# An antibody interface on a nucleoside 2-deoxyribosyltransferase

The binder covers a mostly helical patch of nucleoside 2-deoxyribosyltransferase from Aeromonas, along with a loop near the end of the chain shown. The patch mixes charged side chains with methionines and alanines. The binder is an antibody Fv, made of heavy chain (HC) and light chain (LC) variable domains.

Target: MKKVFIVVPFNQLVDTQLPRYLVRELLLKREGSLVLNPAVLPLGLEESEYAKICMALLSIAQEVHFLPGWESDRVSRALHAMAQTGEQVIHLDGLVSVSASHVERGCYEQES

Starting binder: VH: EVQLVESGGGLVQPGGSLRLSCAASEFTVSDHVMSWVRQAPGKGLEWVSVIFTSEVTEYADSVKGRFTISRDSSKNTLYLQMNSLRAEDTAVYYCARSLFLYLLEYWGQGTLVTVSS VL: DIQMTQPPSPLFASVGDRVTITCRASQSVYEALAWYQQKPGKAPKLLIYKAKKLQSGVPSRFSGSGSETEFTLTISSLQPDDFATYYCQQNLIDPITFGQGTKVEIK

Here is the predicted structure of the unmutated complex.
């Protein structure tokens, strides 16, 4: 069962944005994935605490998904940096890219 | 080959303003994460600012509120608007293209900014 | 903010020496660590990323090791072209920070 981590931008997470992450989880579960969705974490943790939890989730995931707006969140950017130099398959807004451990220009987004 | 050419450096008085340009060739600036990094004479490297492909920007605390990173896709050029300049801003300013986020693969030659009365 | 510390500079060495440069992070950066080489009057050049992966075109005498907070750049047999200043950089989280540099000078 493929382990998929959904990146959540906690500094921007509000009630109107939460459904995006819950819907993504449901779609991935329907495809047979084991979903690591930190949207269930309480709001109000320190940034470093979210980072610590999410780095652990990333470390066990085989695939990591970023939804629109992730670049505005400092922790989400750090998770992307780790994923780019790691072994995870990166999914950006429905695009798939190879991990940036295969370091090529423009490789963090799927080429069409 | 990828080339980055900085310009716009020079001598400016404290409190003054200056706009640096970074002309890019062989790639489209707006498709890449771009950064400014500076180096005071005889000193180490200090990250200044980044602009992501989404147009999100971030700044070092030492320049936040005074410097603005931007780009113009029609001119394929990255900019750094520097306001309220101080003596500690004296440095060679490099523009750099990230291989990925903060990995700085390609660097320009740098342009010197001197803030002195 | 994550502070990157390199030991005092300069480091004196002769051609053919094994040169080791260390870098310490104030908190874990996992493997998000890069090494840059800079020669006088020139821009830095990326050597190593992800602590130990060699950038394309970099000679195999360069290698990196370490993780979390302790990192090492090694030049297995110093060549004349290797006299330069070496910076480590954590590239995990902004503000992106560099070590103060270690200058390798001829003995």
């Amino acid at each position: 069962m493929k382990k998929v981590f959904i990146v959540v931008p906690f500094n921007q997470l509000v009630d109107t944005q939460l459904p995006r992450y819950l819907v993504r989880e449901l779609l991935l579960k329907r495809e047979g994935s084991l979903v690591l969705n930190p949207a269930v974490l309480p709001l109000g943790l320190e940034e470093s605490e979210y980072a610590k939890i999410c780095m652990a989730l990333l470390s066990i995931a085989q695939e990591v998904h970023f939804l629109p707006g992730w670049e505005s969140d400092r922790v989400s950017r750090a998770l992307h940096a780790m994923a780019q130099t790691g072994e995870q398959v990166i999914h950006l807004d429905g695009l798939v890219s190879v991990s940036a451990s295969h370091v090529e220009r423009g490789c963090y987004e799927q080429e069409s | 080959e990828v080339q980055l050419v900085e310009s716009g450096g020079g001598l400016v008085q404290p409190g003054g303003s200056l706009r640096l340009s970074c002309a890019a060739s062989e790639f489209t600036v707006s498709d890449h994460v771009m950064s400014w990094v500076r180096q005071a004479p005889g000193k180490g490297l200090e990250w200044v600012s980044v602009i992501f492909t989404s147009e999100v920007t971030e700044y070092a605390d030492s320049v936040k509120g005074r410097f603005t990173i931007s780009r113009d896709s029609s001119k394929n050029t990255l900019y750094l608007q520097m306001n309220s300049l101080r003596a500690e801003d004296t440095a060679v300013y490099y523009c750099a293209r990230s291989l990925f986020l903060y990995l700085l693969e390609y660097w320009g030659q740098g342009t010197l900014v001197t803030v002195s009365s | 903010d994550i502070q990157m510390t390199q030991p005092p500079s300069p480091l004196f060495a002769s051609v053919g020496d094994r040169v080791t440069i260390t870098c310490r992070a104030s908190q874990s950066v996992y493997e998000a660590l890069a090494w840059y080489q800079q020669k006088p009057g020139k821009a830095p050049k990326l050597l190593i990323y992800k602590a130990k992966k060699l950038q394309s075109g970099v000679p195999s005498r360069f290698s990196g090791s370490g993780s979390e907070t302790e990192f090492t750049l090694t030049i297995s047999s110093l060549q004349p072209d290797d006299f330069a200043t070496y910076y480590c950089q954590q590239n995990l989280i902004d503000p992106i920070t560099f070590g103060q540099g270690t200058k390798v000078e001829i003995k």

All structures and binding outcomes here are computed estimates, and none has been measured. Positions are numbered sequentially along each chain, not by an antibody scheme. Binder residues carry HC or LC, and unprefixed residues belong to the target. Each candidate is made from and compared with the template, the best design so far.

## LC position 94 and the edges of the site

The first candidate carries E to Q at LC position 31 and D to S at LC position 94. Its predicted affinity falls sharply. In the template, LC D94 in CDR-L3 forms salt bridges with R74 and R77 and a backbone hydrogen bond to R74, while LC E31 only grazes M82. The candidate cannot be placed reliably on the target. Losing the carboxylate between two arginines is the likelier cause, though the mutations are not separated.

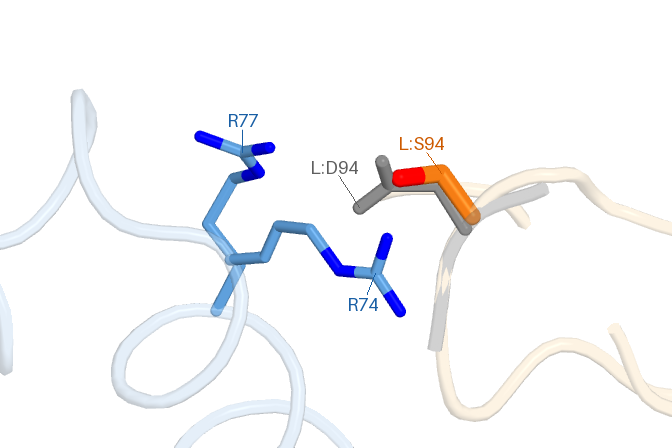
D to S at LC position 94 beside R74 and R77, with the old side chain gray, the new one orange and target residues blue. Dashes in these pictures mark polar contacts in a single prediction; some don't hold up in repeat predictions, and the text doesn't count them.

With T to V at HC position 53 and E to K at LC position 31, the binder is expected to outbind the template. HC V53 brushes E71, as the threonine does, and also Y108. LC K31 leaves M82 to rest against T85, perhaps helped by the lysine's longer hydrocarbon stem. The pose shifts, moving a hydrogen bond from LC K50 off the backbone of T85 and onto that of Q84. Either mutation could be responsible, and both enter the template.

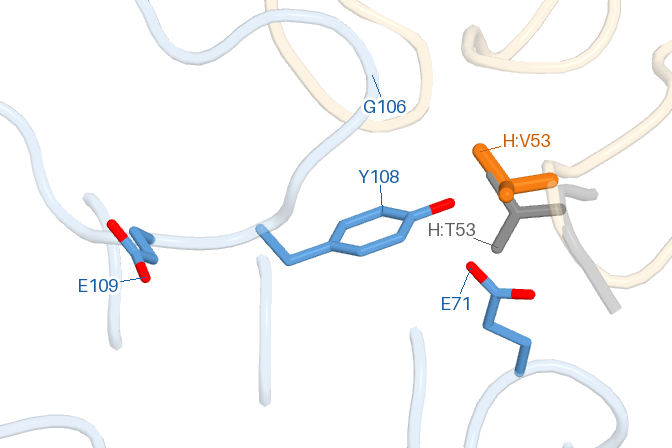
T to V at HC position 53, with target residues E71, G106, Y108 and E109.

The variant with Y to A at HC position 102 and D to P at LC position 94 is predicted to be much the weaker binder. HC Y102 has only a glancing contact with R77 to lose, whereas LC D94 holds both arginines. Proline has neither a charge nor a backbone NH, and it constrains the loop, which may explain why no dependable pose emerges.

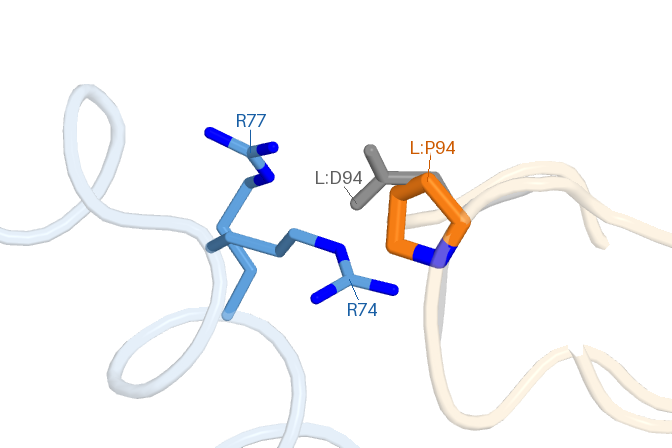
D to P at LC position 94, laid onto the earlier design's pose, with R74 and R77.

Pairing Y to L at LC position 49 with D to G at LC position 94 gives worse modelled binding. The framework residue LC Y49 loses its faint contact with E111. LC G94 only skims R74, without the salt bridges or hydrogen bond, and the shifted pose takes LC L92 off M55. Every replacement of LC D94 comes with a second mutation, but their shared decline suggests that the aspartate matters.

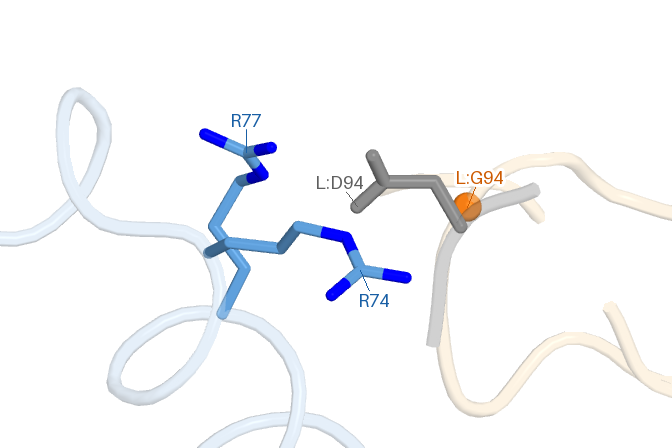
D to G at LC position 94, shown with R74 and R77.

## The methionine patch and R77

Together, L to Y at LC position 92 and I to L at LC position 93 make predicted binding far weaker. LC L92 lies against M55, A78 and M82, and the tyrosine keeps only the first two. LC I93 covers R74 and A78, but the leucine keeps only R74. The pose moves, and HC L101 gains packing on R77. Shape probably matters here, since a larger ring and a differently branched side chain both cover less of the patch.

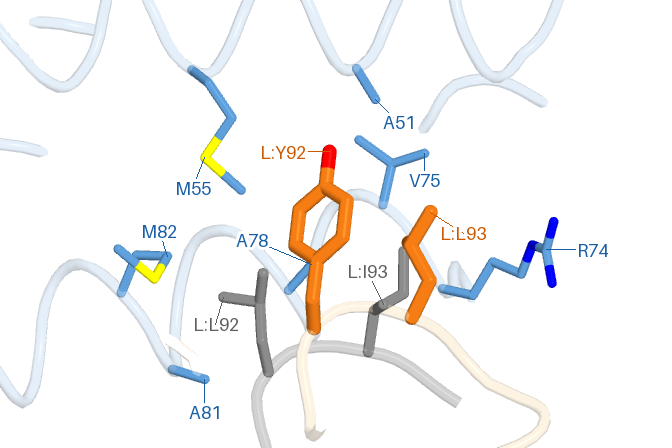
L to Y at LC position 92 and I to L at LC position 93, with target residues including M55, R74, A78 and M82.

Next to the template, a candidate with D to P at HC position 31 and E to K at HC position 58 is computed to bind far worse. HC D31 only grazes G106, but HC E58 forms a salt bridge with R77. No trustworthy pose is found. A lysine facing that arginine could be repelled, and proline could also distort CDR-H1.

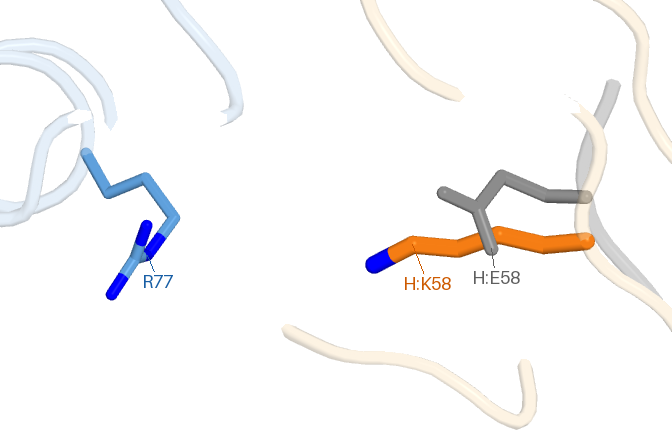
E to K at HC position 58, shown with R77.

The next candidate brings Y to F at LC position 30 and N to T at LC position 91. Predicted affinity improves. LC F30 keeps the tyrosine's packing on M55 and M82, and dropping the hydroxyl plausibly suits these nonpolar neighbours. LC T91, like the asparagine, scarcely reaches A81. Elsewhere, HC Y102 gains a hydrogen bond to R77 while LC L92 loses M55. The credit cannot be divided, and both mutations join the template.

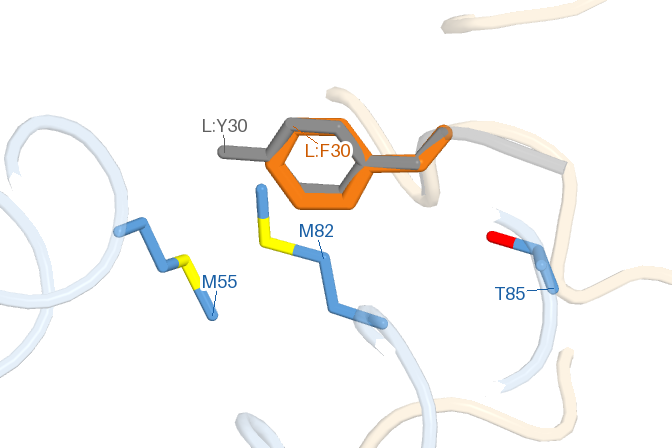
Y to F at LC position 30, with M55, M82 and T85.

A binder carrying F to Y at HC position 52 and K to Y at LC position 31 is expected to fall far short of the template. HC Y52 keeps the ring's packing on E71 and R77 and adds a hydrogen bond to R77, but LC Y31 loosens the contact with T85. As the pose shifts, HC L101 trades A81 for R77, and HC E58 stops packing on R77. An extra hydrogen bond need not pay for the rearrangement that comes with it.

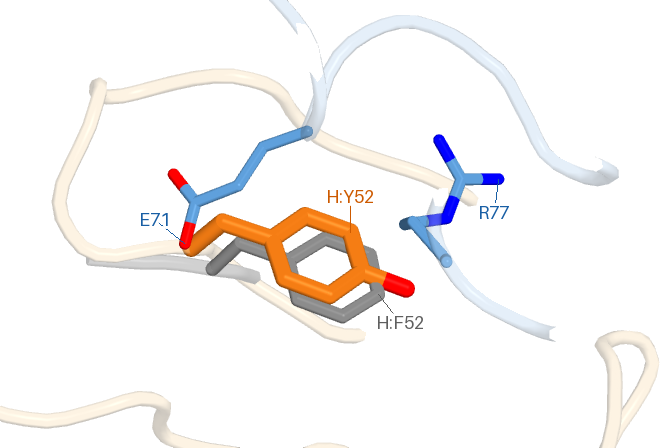
F to Y at HC position 52, beside E71 and R77.

## The HC loops and their surroundings

The variant with F to Y at HC position 100 is predicted to be the stronger binder. This CDR-H3 ring still lies against Q84 and now also packs on Y108. The more polar tyrosine may suit a site between a glutamine and another tyrosine. As the only mutation, it earns the credit and goes into the template.

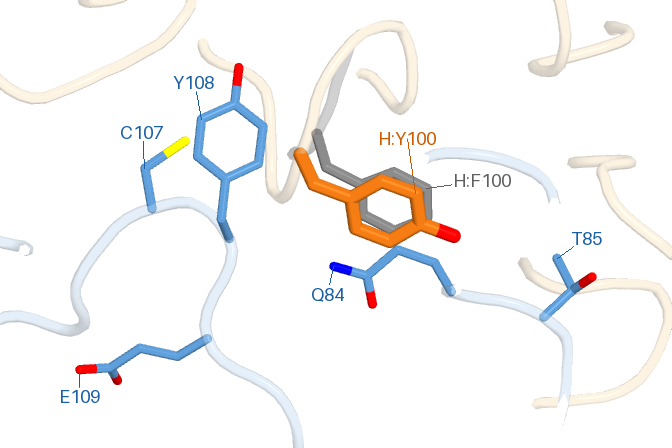
F to Y at HC position 100, with target residues including Q84, T85 and Y108.

Changing I to T at LC position 96 leaves modelled binding about the same. Neither side chain keeps a steady contact with the target. HC R97 gains a salt bridge with E104 and HC Y102 loses its hydrogen bond to R77, changes that may offset each other. The template stays as it is.

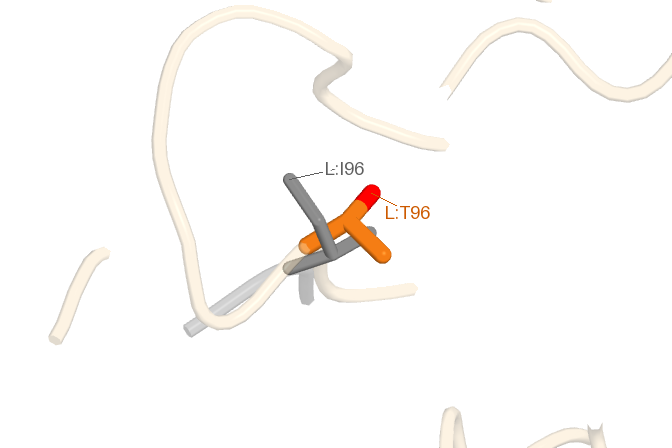
I to T at LC position 96, with no target residue near enough to draw.

Combining E to N at HC position 58 with I to T at LC position 96 makes little difference to predicted binding. HC N58 only brushes R77, so the salt bridge is gone, and LC T96 again stays clear of the target. HC H32 gains C107, while HC V56, HC Y102 and LC L92 each lose a contact. This salt bridge therefore looks dispensable. If the earlier lysine did harm, repulsion is a better explanation than the missing bridge.

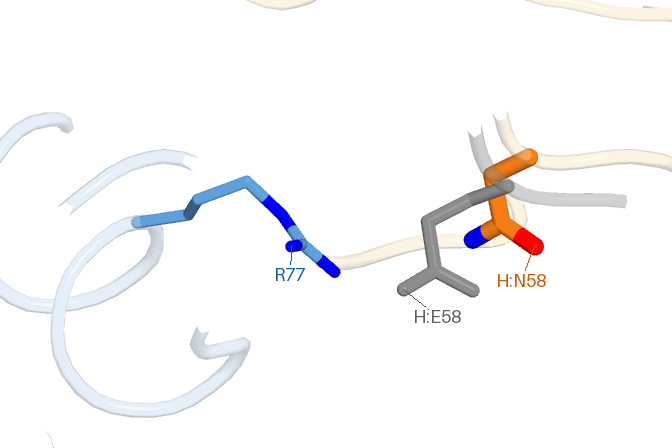
E to N at HC position 58, shown with R77.

Against the template, the candidate with V to Y at HC position 53 and L to D at HC position 99 is computed to bind worse. HC V53 by now makes a backbone hydrogen bond to E71 and packs on C107, whereas the tyrosine only packs on E71. HC D99 grazes R105 in place of the leucine's C107 and Y108. The pose shifts, pulling HC L101 off W70 and Y108 and loosening LC K50 from Q84. The added bulk or the new charge could be responsible.

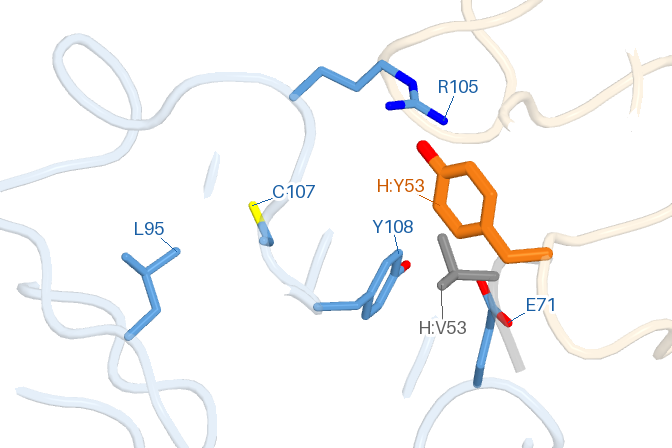
V to Y at HC position 53, with target residues including E71, C107 and Y108.

The following candidate has D to S at HC position 31. Predicted affinity is maintained. Both side chains only skim C107, so the charge seems to matter little at this edge. LC L92 loses its packing on A78 without evident cost, and the mutation is not kept.

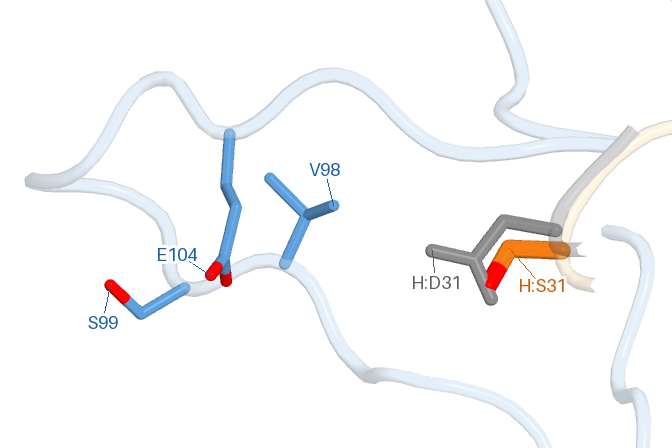
D to S at HC position 31, with V98, S99 and E104.

With T to N at HC position 28 and Y to W at HC position 102, the binder is expected to track the template closely. Neither residue at HC position 28 touches the target steadily. HC W102 loses the tyrosine's hydrogen bond and only grazes R77, and LC L92 again leaves A78. That hydrogen bond appears optional, and the template is unchanged.

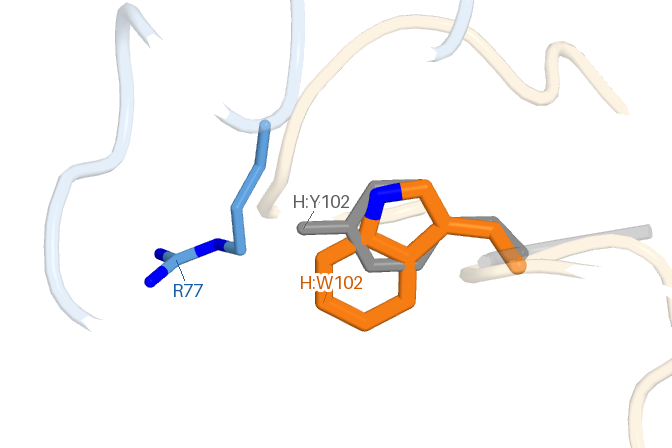
Y to W at HC position 102, beside R77.

## Around Q84 and T85

The variant with V to R at HC position 56 and K to E at LC position 50 is predicted to be a far weaker binder. In the template, HC V56 sits against E71 and S72, while LC K50 packs on Q84 and T85 and hydrogen-bonds to the Q84 backbone. The candidate has no reliable pose. Glutamate cannot donate a hydrogen bond to a backbone carbonyl, and arginine may be too large for the valine's place.

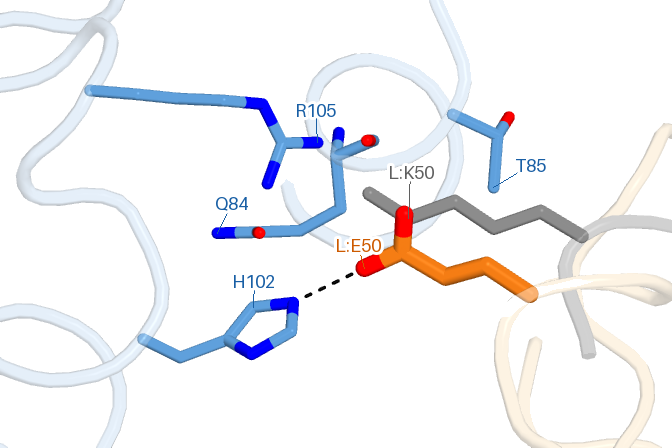
K to E at LC position 50, with Q84, T85, H102 and R105.

Introducing H to Y at HC position 32 and Y to G at HC position 100 leaves modelled binding much as it was. HC G100 gives up packing on Q84 and Y108 but forms a backbone-to-backbone hydrogen bond with C107. HC Y32 packs on G106 and C107, where the histidine only brushes C107. LC Y49 and LC K50 engage E111, although packing on A81, Q84 and T85 thins. The new loop contacts seem to compensate for the lost ring. Neither mutation is carried forward.

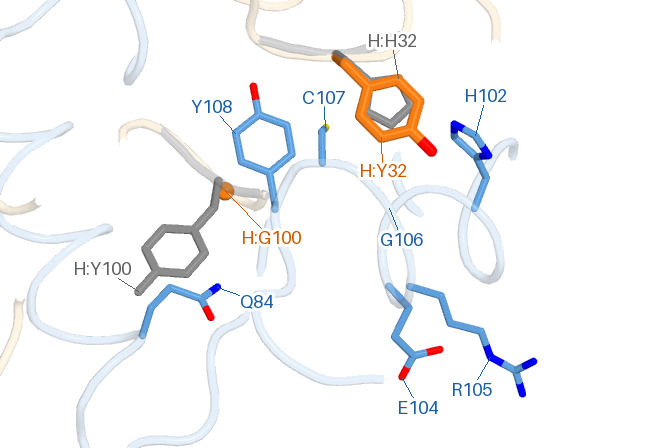
Y to G at HC position 100 and H to Y at HC position 32, with target residues including Q84, G106, C107 and Y108.

On its own, K to L at LC position 50 makes predicted binding far weaker. The leucine packs on T85 and A100 but loses Q84, including the hydrogen bond. The pose shifts and HC Y100 gains A100, which does not compensate. Like glutamate, leucine lacks the lysine's positively charged donor group, the probable common cause.

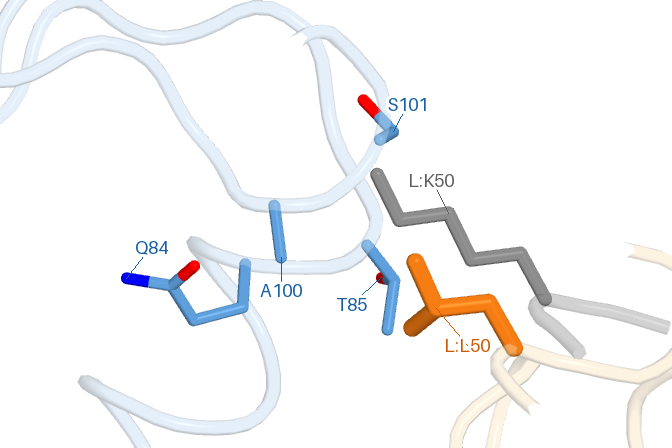
K to L at LC position 50, with Q84, T85, A100 and S101.

## The whole interface

The best design is the template completed by F to Y at HC position 100. It also carries HC V53, LC F30, LC K31 and LC T91. It is predicted to bind far better than the starting design, with a confidently modelled interface.

Final binder: VH: EVQLVESGGGLVQPGGSLRLSCAASEFTVSDHVMSWVRQAPGKGLEWVSVIFVSEVTEYADSVKGRFTISRDSSKNTLYLQMNSLRAEDTAVYYCARSLYLYLLEYWGQGTLVTVSS VL: DIQMTQPPSPLFASVGDRVTITCRASQSVFKALAWYQQKPGKAPKLLIYKAKKLQSGVPSRFSGSGSETEFTLTISSLQPDDFATYYCQQTLIDPITFGQGTKVEIK

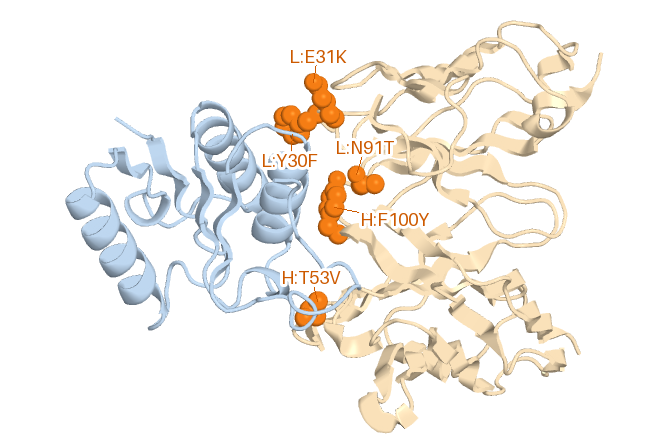
The whole final complex, with the target pale blue, the binder pale orange and side chains that differ from the start as orange spheres.

The predictions favor an acidic side chain at LC position 94, facing R74 and R77, and lysine at LC position 50, reaching the Q84 backbone. They favor well-fitted nonpolar residues over M55, A78 and M82, supplied by LC F30, LC L92 and LC I93, with LC K31 alongside on T85. Around E71, they favor HC F52, compact valines at HC positions 53 and 56, and the hydrogen bonds of HC S54. HC L101 spans W70, R77, H80, A81 and Y108, though neither it nor HC S54 is varied. Tyrosine is preferred to phenylalanine at HC position 100, while glycine there breaks even when paired with HC Y32.

The models tolerate HC N28, HC S31, HC N58, HC W102 and LC T96. They most directly disfavor replacing LC K50 with leucine. Paired mutations also argue against removing the charge of LC D94, pointing a lysine at R77, or adding bulk at HC positions 52, 53 and 56 or LC positions 31 and 92.